Nanobody design against a Thermoprotei HD/PDEase domain-containing protein

Target, an HD/PDEase domain-containing protein from Thermoprotei: MSVISKELIEKWKQYDPFVGELVNIIEKDEEVKALLEMSNINAVGRLGYNDHGPVHAKIVAGTSLEILGLLLKKNVELTTLKQGTAKNLDEVKFILVMASYLHDIGNSIHREYHEAIGSLLAKDIVDRIIQSMFPNIGPRRYFLRQEILSAIFSTEMETKPLTLEASIVKLADGLDMSEGRARLPYKMGKVDMHSLSALNVKRVQLTCDETVPIVVEVFLGDMAGFFQVERVLLPKLESGKLKGMVRIDIFDSKNNKVFSVAT

Starting nanobody, numbered sequentially along the chain: QVQLQESGGGLVQAGGSLRLSCAASGSTSNIPFNGWYRQAPGKEREQVAGILKTGRTVYADSVKGRFTISRDNDTVYLQMNSLKPEDTAVYYCAAVRLLDPDTFLVLKYWGQGTQVTVSS

Computed backbone of the complex, before any changes:
Amino acid sequence: MSVISKELIEKWKQYDPFVGELVNIIEKDEEVKALLEMSNINAVGRLGYNDHGPVHAKIVAGTSLEILGLLLKKNVELTTLKQGTAKNLDEVKFILVMASYLHDIGNSIHREYHEAIGSLLAKDIVDRIIQSMFPNIGPRRYFLRQEILSAIFSTEMETKPLTLEASIVKLADGLDMSEGRARLPYKMGKVDMHSLSALNVKRVQLTCDETVPIVVEVFLGDMAGFFQVERVLLPKLESGKLKGMVRIDIFDSKNNKVFSVAT
Amino acid sequence: QVQLQESGGGLVQAGGSLRLSCAASGSTSNIPFNGWYRQAPGKEREQVAGILKTGRTVYADSVKGRFTISRDNDTVYLQMNSLKPEDTAVYYCAAVRLLDPDTFLVLKYWGQGTQVTVSS
């Protein structure tokens, strides 16, 4: 059982030397740092939305790797390994981590179309880091890169992921439901402060059981948070290749299960 | 602003039924969630049932199978069957209006409450 947080990627860095080296390279890359910070300036500072910078990237990367671990425990076949666009699990982890860290960089230009913009912005970054991590990969580097760009592109709500790996990133993105009192957006004007609230998802956990490889447990502070699960999480899951592998269990503020939906 | 008015409370014997209504007026656009909550004397307000704009419903474990939430236009209902003395409380309807879909910032509106008393 794993609680979705920024700590998941830190545990993976300690557990897996390949992930440790990869995350170190990504986080030291000056362009990646600048694009993630600029994404946060635009999304949070100018528009007043949720964090789209370095913390969100860490959460999505760690969550993607946790989902991978659950699928491997249940012997689920990965698309890129089956079709040969990835040669081994290190290349799969590379796809997941790179796509997770880069999926929001299009916000460095604008939130509108940021998934498509980000997939194009990522090309040179991915090429550079592939050369560092896989100097002997040869022409296969272009296939590996395209899997990453496709995963970034597919994080757009309406876009159907083409691979299980892209579906993992899309689900992990949807699972970052961190409650926080965001700064009030400039466009809101006058608001009755006594009525103002953020929807209260207390925590999200990943586990498995005998029936499905992935159980998502959502703990609500208020049943109104169920709207967030229905509006965001379900469509992201149903659009991808994880359909049929995930159950979502929803718990109320007293930790009683109040709803369950299988895909 | 959204104004909510509950009705249908009262005194009922254990095993009986009541139907609560919550009529909404004012600016009712962008209400993705309606709910029923209750508060017994000396206890914290607790969540009873909710309904999404899509029609999906959710229930507290203590009322599952006995209570049904439903929605008809701007009116939300709570059908309460097989009532028990522990269901005695003031029942409040709530509406959640979405201000910002990207941050899930909302306004929560409450009705004045209606008393439900279940005698043994």

Every structure and every effect on binding described here comes from computation, not experiment.

Mutant 1. Relative to the starting design, Val58→Leu/Lys108→Arg makes the nanobody a better predicted binder. In CDR2, the longer Leu58 keeps valine's contacts with target Met223, Phe226 and Val258 and also reaches Phe259, plausibly filling this hydrophobic patch better. In CDR3, Arg108 preserves lysine's salt bridge to target Asp222 and its backbone hydrogen bond to Ser195. Neither change is tested alone, and both enter the parent sequence, the best design so far.

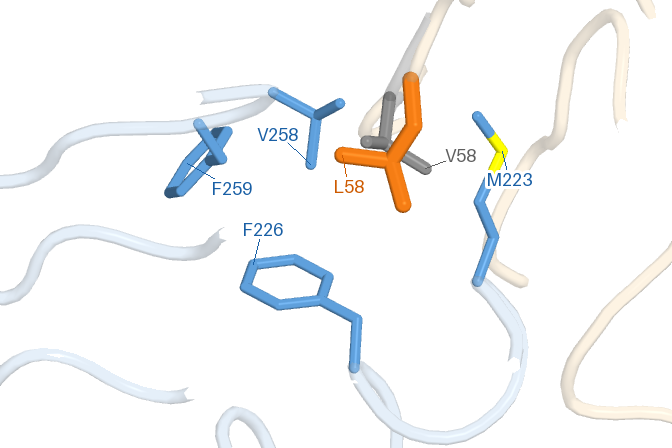
Val58→Leu beside target Met223, Phe226, Val258 and Phe259, with the old side chain gray, the new one orange and target residues blue. The close-ups each come from a single predicted structure, whose polar contacts are dashed; the description keeps to bonds found in a majority of the models.

Mutant 2. The Phe33→Ile/Thr103→Arg/Phe104→Ile variant is predicted to bind far less avidly than the parent sequence. Binder Phe104 lies against target Phe227, Gln228, Arg231 and Val232, whereas Ile104 meets target Asn50 in a shifted pose. Binder Arg103 takes over part of the vacated surface, where target Arg231 probably repels it. In CDR1, Ile33 loses target Met223. The changes are dropped.

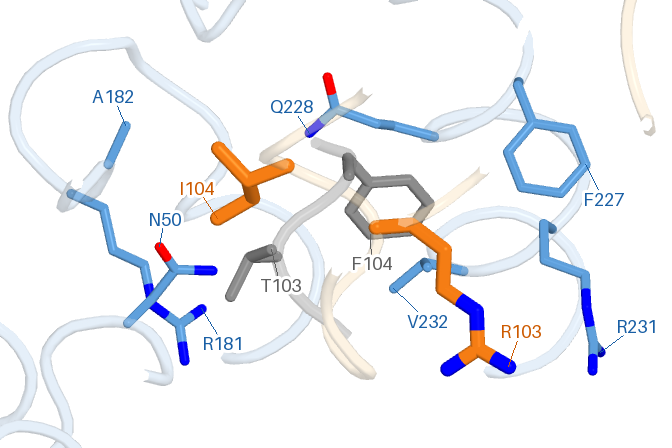
Phe104→Ile and Thr103→Arg, with target residues including Asn50, Phe227, Arg231 and Val232.

Mutant 3. The model suggests that Val96→Thr/Phe104→Leu enhances recognition of the target. Binder position 96 only grazes the target with either side chain, and Leu104 retains just target Gln228 from phenylalanine's contacts, so the local packing does not explain the gain. In the framework, Tyr37 gains packing against target Asp222, and Gln47 a hydrogen bond to target Ser253. Both changes are carried forward.

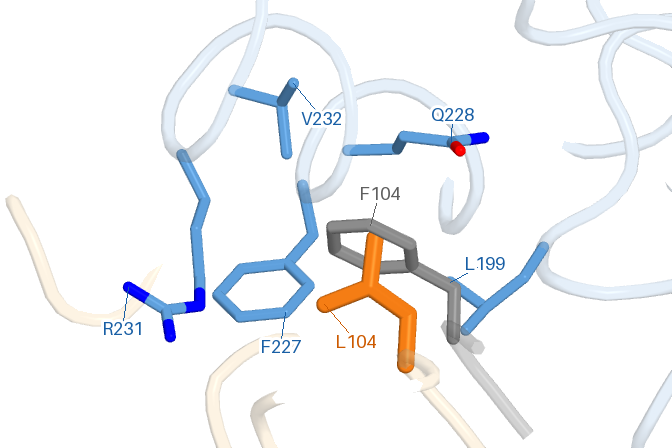
Phe104→Leu among target Leu199, Phe227, Gln228, Arg231 and Val232.

Mutant 4. With Pro32→Val/Thr54→Lys, the binder is a predicted hit comparable to the parent sequence. Val32 in CDR1 rests on target Phe227, as proline does. Lys54 in CDR2 stays against target Glu230 but loses threonine's hydrogen bond, and forms no salt bridge despite the opposite charges. The parent sequence stays as it is.

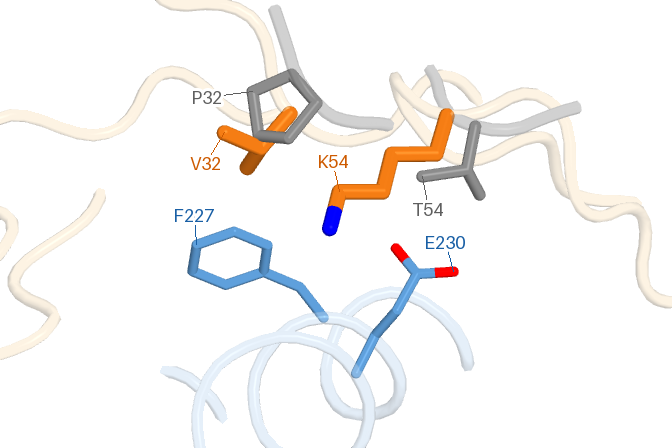
Thr54→Lys and Pro32→Val with target Phe227 and Glu230.

Mutant 5. The computed effect of Pro32→Val/Leu52→Ser/Asp102→Glu is improved target engagement. In CDR2, Ser52 gives up leucine's contact with target Phe227, keeps Phe226 and hydrogen-bonds to Glu230, which also gains a bond from the backbone of binder Lys53. A small hydroxyl side chain may let the loop settle around this carboxylate. In CDR3, the longer Glu102 trades a hydrogen bond to target Tyr49 for a salt bridge to Arg111. Binder Val32 still touches target Phe227 and also appears in the neutral mutant 4, so the other two changes are likelier sources of the gain. All three join the parent sequence.

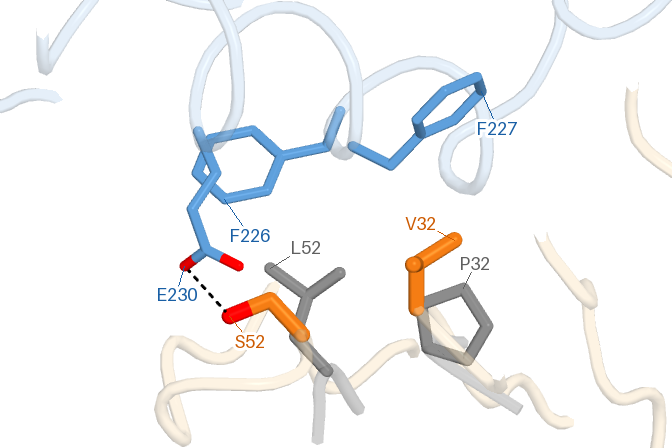
Leu52→Ser and Pro32→Val beside target Phe226, Phe227 and Glu230.

Mutant 6. Gly50→Thr/Arg56→Asp/Pro101→Ala is predicted to be strongly affinity-lowering. The binder cannot be placed reliably, so only the old contacts offer clues. Arg56 in CDR2 lies on target Phe226 and Phe259 and pairs with Glu230, which an aspartate would be expected to repel. Binder Gly50, beside target Met223, may also lack room for a side chain. None of the changes is kept.

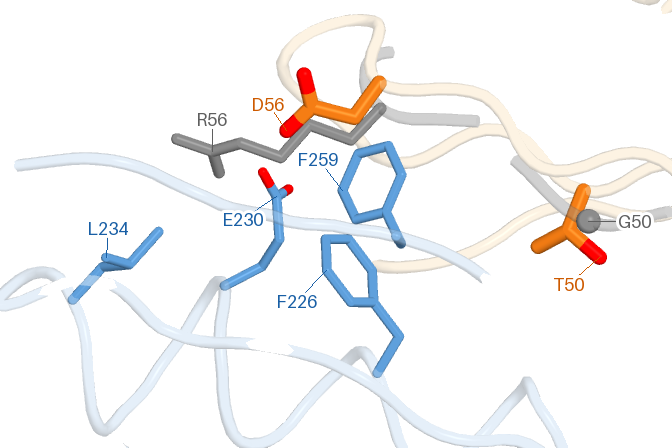
Arg56→Asp and Gly50→Thr with target Phe226, Glu230, Leu234 and Phe259.

Mutant 7. Compared with the parent sequence, Phe33→Ser/Tyr59→Val gives a much poorer predicted binder. The ring of binder Phe33 covers target Met223, Ala224 and Phe226, while serine touches only Phe227. The pose shifts, binder Ser52 and Lys53 lose their hydrogen bonds to target Glu230, and framework Glu46 loses its salt bridge to target Lys254. Binder position 59 is peripheral before and after, making the missing ring at 33 the likelier cause. Both changes are discarded.

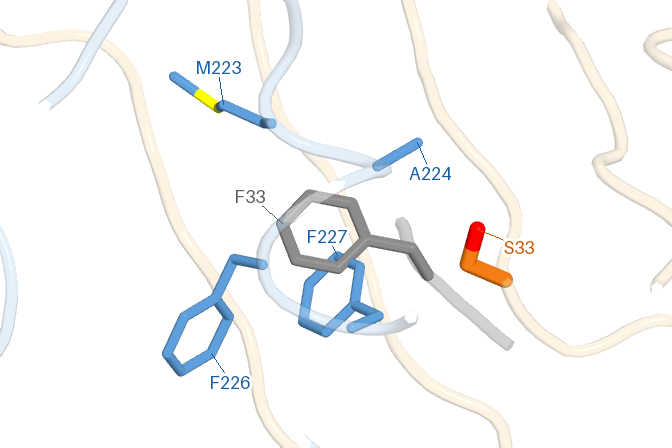
Phe33→Ser with target Met223, Ala224, Phe226 and Phe227.

Mutant 8. The Phe33→Tyr/Leu58→Pro variant is expected to bind less avidly than the parent sequence. Binder Tyr33 keeps phenylalanine's packing partners, but Pro58 no longer reaches target Phe226, and the backbone bond from binder Lys53 to target Glu230 disappears. Proline may distort the CDR2 strand, although a cost from the tyrosine hydroxyl cannot be excluded. The parent sequence is retained.

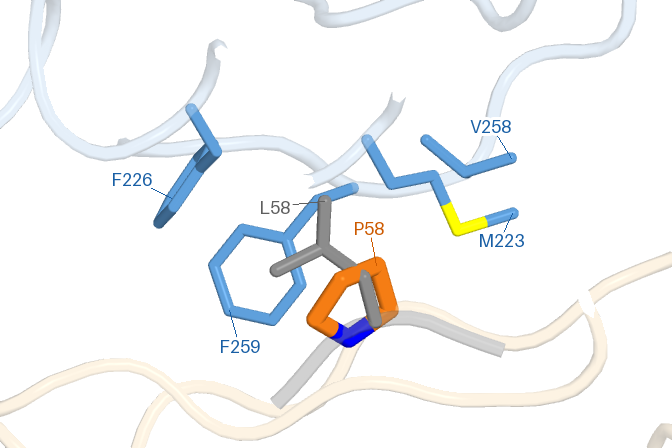
Leu58→Pro with target Met223, Phe226, Val258 and Phe259.

Mutant 9. Modelling suggests that Phe33→Leu/Tyr59→Met greatly hinders recognition of the target. Binder Leu33 holds target Met223 and Ala224 but misses Phe226. Binder Met59 gains a backbone hydrogen bond to target Val258, yet its neighbour Leu58 leaves target Met223, and binder Lys53 again loses its bond to target Glu230. Hydrophobicity alone may not replace the ring at 33, though Tyr59 is also changed, as in mutant 7. Neither change is kept.

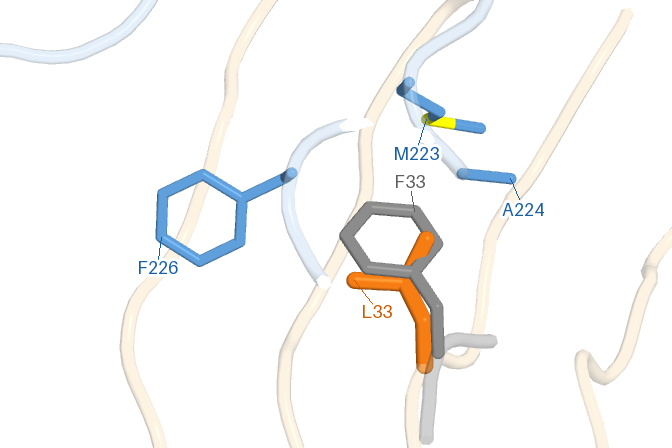
Phe33→Leu beside target Met223, Ala224 and Phe226.

Mutant 10. The binder with Thr54→Arg/Pro101→Gln is computed to be about as strong a hit as the parent sequence. Binder Arg54 still lies against target Glu230 and hydrogen-bonds to it through the backbone, with no salt bridge. Position 101 in CDR3 merely brushes target Arg231 either way. The changes are not carried forward.

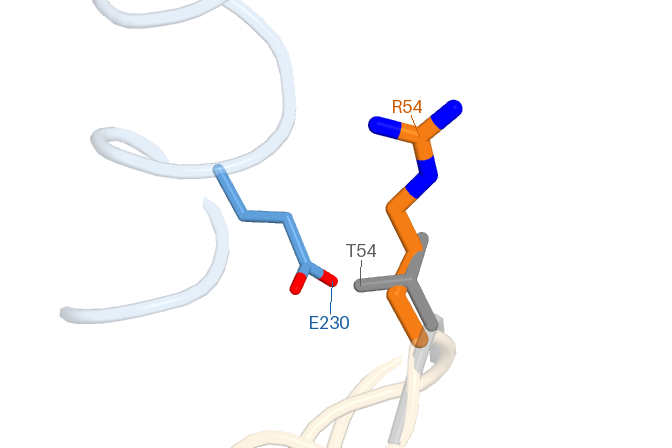
Thr54→Arg next to target Glu230.

Mutant 11. With Leu58→Phe/Leu98→Gln, predicted target engagement is reduced. Binder Phe58 exchanges target Val258 for Phe259, and Gln98 in CDR3 loses leucine's packing against target Arg231. The pose shifts, separating binder Phe33 from target Phe226 and breaking the salt bridges from binder Glu46 and Arg56 to target Lys254 and Glu230. Either extra bulk at 58 or polarity at 98 could be responsible, and both changes are dropped.

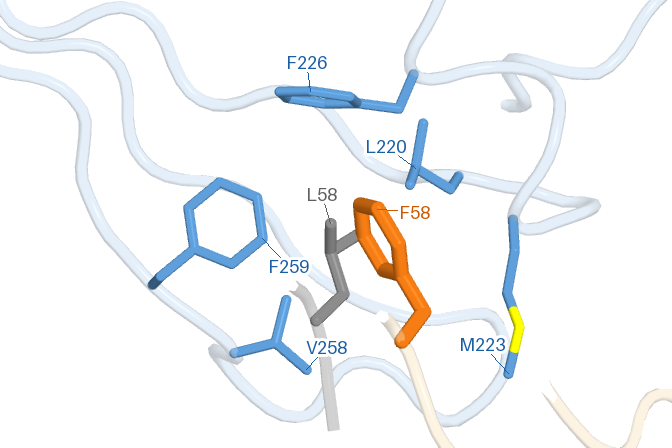
Leu58→Phe among target Leu220, Met223, Phe226, Val258 and Phe259.

Mutant 12. Gly50→Pro/Leu107→Tyr/Tyr109→Arg is modelled as sharply affinity-lowering. No trustworthy complex emerges, so the new contacts are unknown. In the parent sequence, Leu107 and Tyr109 of CDR3 both cover target Val191, and the leucine also meets target Pro185. Disturbing that packing may matter, but replacing binder Gly50 is the feature shared with mutant 6, which also cannot be placed. The parent sequence stands.

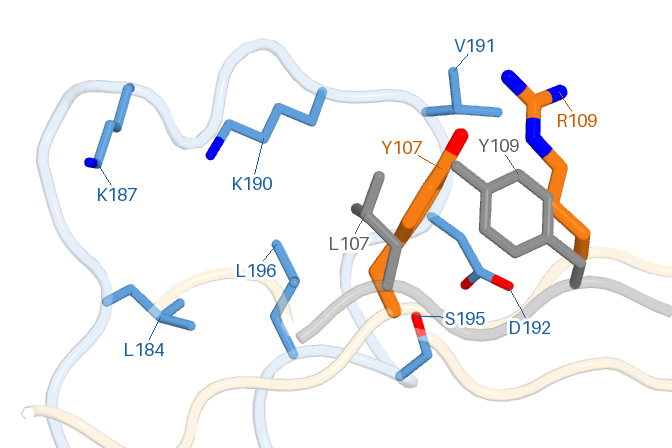
Leu107→Tyr and Tyr109→Arg, with target residues including Leu184, Lys190, Val191 and Asp192.

Mutant 13. Relative to the parent sequence, Arg97→Lys/Leu105→Ile/Val106→Pro in CDR3 gives an equivalent predicted binder. Binder position 97 makes no lasting target contact with either residue. Ile105 touches target Pro185 in place of Ala182 and Arg183, and binder Pro106 adds target Leu196 to Leu199 and Phe227. The loop's packing seems rearranged without net benefit, and the changes are left out.

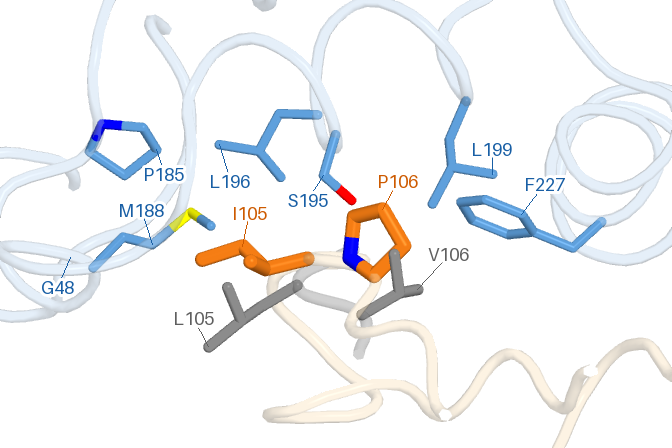
Leu105→Ile and Val106→Pro, with target residues including Pro185, Leu196, Leu199 and Phe227.

Mutant 14. The Thr96→Glu/Leu98→Phe variant is predicted to bind less tightly than the parent sequence. The nanobody adopts a different pose, with Phe98 on target Gly69, Leu72 and Lys73, and binder Glu96 against target Leu89, near the like-charged Asp90. The original site may not accommodate a charge beside target Leu199 and Ala224, or a larger side chain at binder position 98. Neither change is adopted.

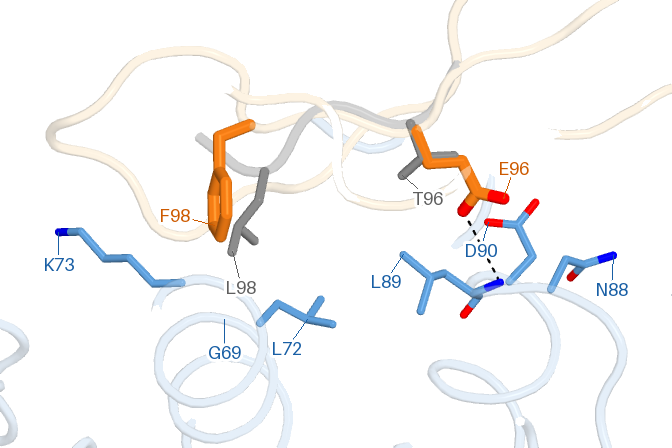
Leu98→Phe and Thr96→Glu, with the old binder laid onto the new pose, near target Gly69, Leu72, Lys73, Leu89 and Asp90.

Mutant 15. The model suggests that Thr54→Lys/Leu107→Glu has little effect on recognition of the target. Binder Lys54 bonds to target Glu230 through its backbone, as arginine does in mutant 10. Binder Glu107 gives up leucine's contacts with target Pro185 and Val191, which suggests that they contribute little. The parent sequence is unchanged.

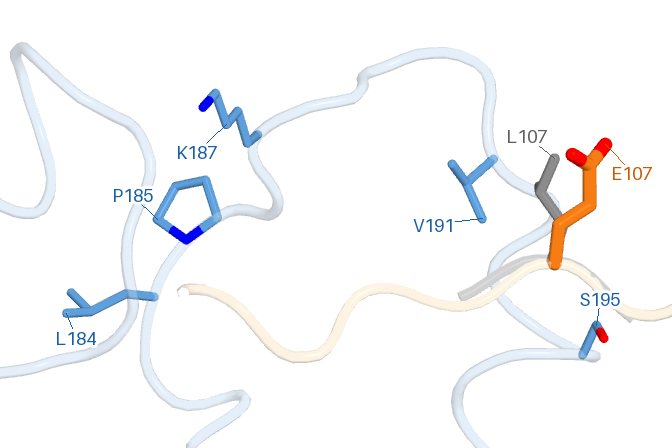
Leu107→Glu with target Leu184, Pro185, Lys187, Val191 and Ser195.

The best design overall is mutant 5, which carries Pro32→Val/Leu52→Ser/Val58→Leu/Val96→Thr/Asp102→Glu/Phe104→Leu/Lys108→Arg. It is predicted to bind far better than the starting nanobody, with a confidently modelled interface.

Final sequence: QVQLQESGGGLVQAGGSLRLSCAASGSTSNIVFNGWYRQAPGKEREQVAGISKTGRTLYADSVKGRFTISRDNDTVYLQMNSLKPEDTAVYYCAATRLLDPETLLVLRYWGQGTQVTVSS

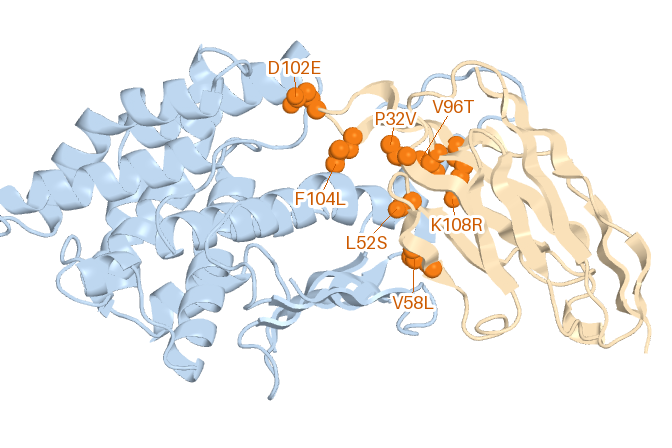
The whole final complex, with the target pale blue, the binder pale orange and side chains that differ from the start as orange spheres.

Because every mutant combines changes, the preferences of single positions are inferred. The predictions favor a binder that covers the target's hydrophobic surface around Met223, Phe226 and Phe227. On the binder, that means phenylalanine at 33 and mid-sized aliphatic side chains at 58 and 104, with Leu104 meeting target Phe227, Gln228 and Val232 in the final model.

Around that surface, the predictions favor polar partners for the target's charges. Target Glu230 is held by binder Ser52, Thr54, Arg56 and the Lys53 backbone. Binder Glu102 pairs with target Arg111, binder Glu46 with target Lys254, and binder Arg108 and Tyr37 with target Asp222.

Binder positions 54 and 107 can accept a charged residue, and 105 and 106 other nonpolar ones, without predicted gain. The changes to avoid are those that accompany weaker predicted binding: replacing Gly50, removing the ring at 33 or 59, an acid at 56 or 96, proline or phenylalanine at 58, glutamine or phenylalanine at 98, and a positive charge at 103 near target Arg231.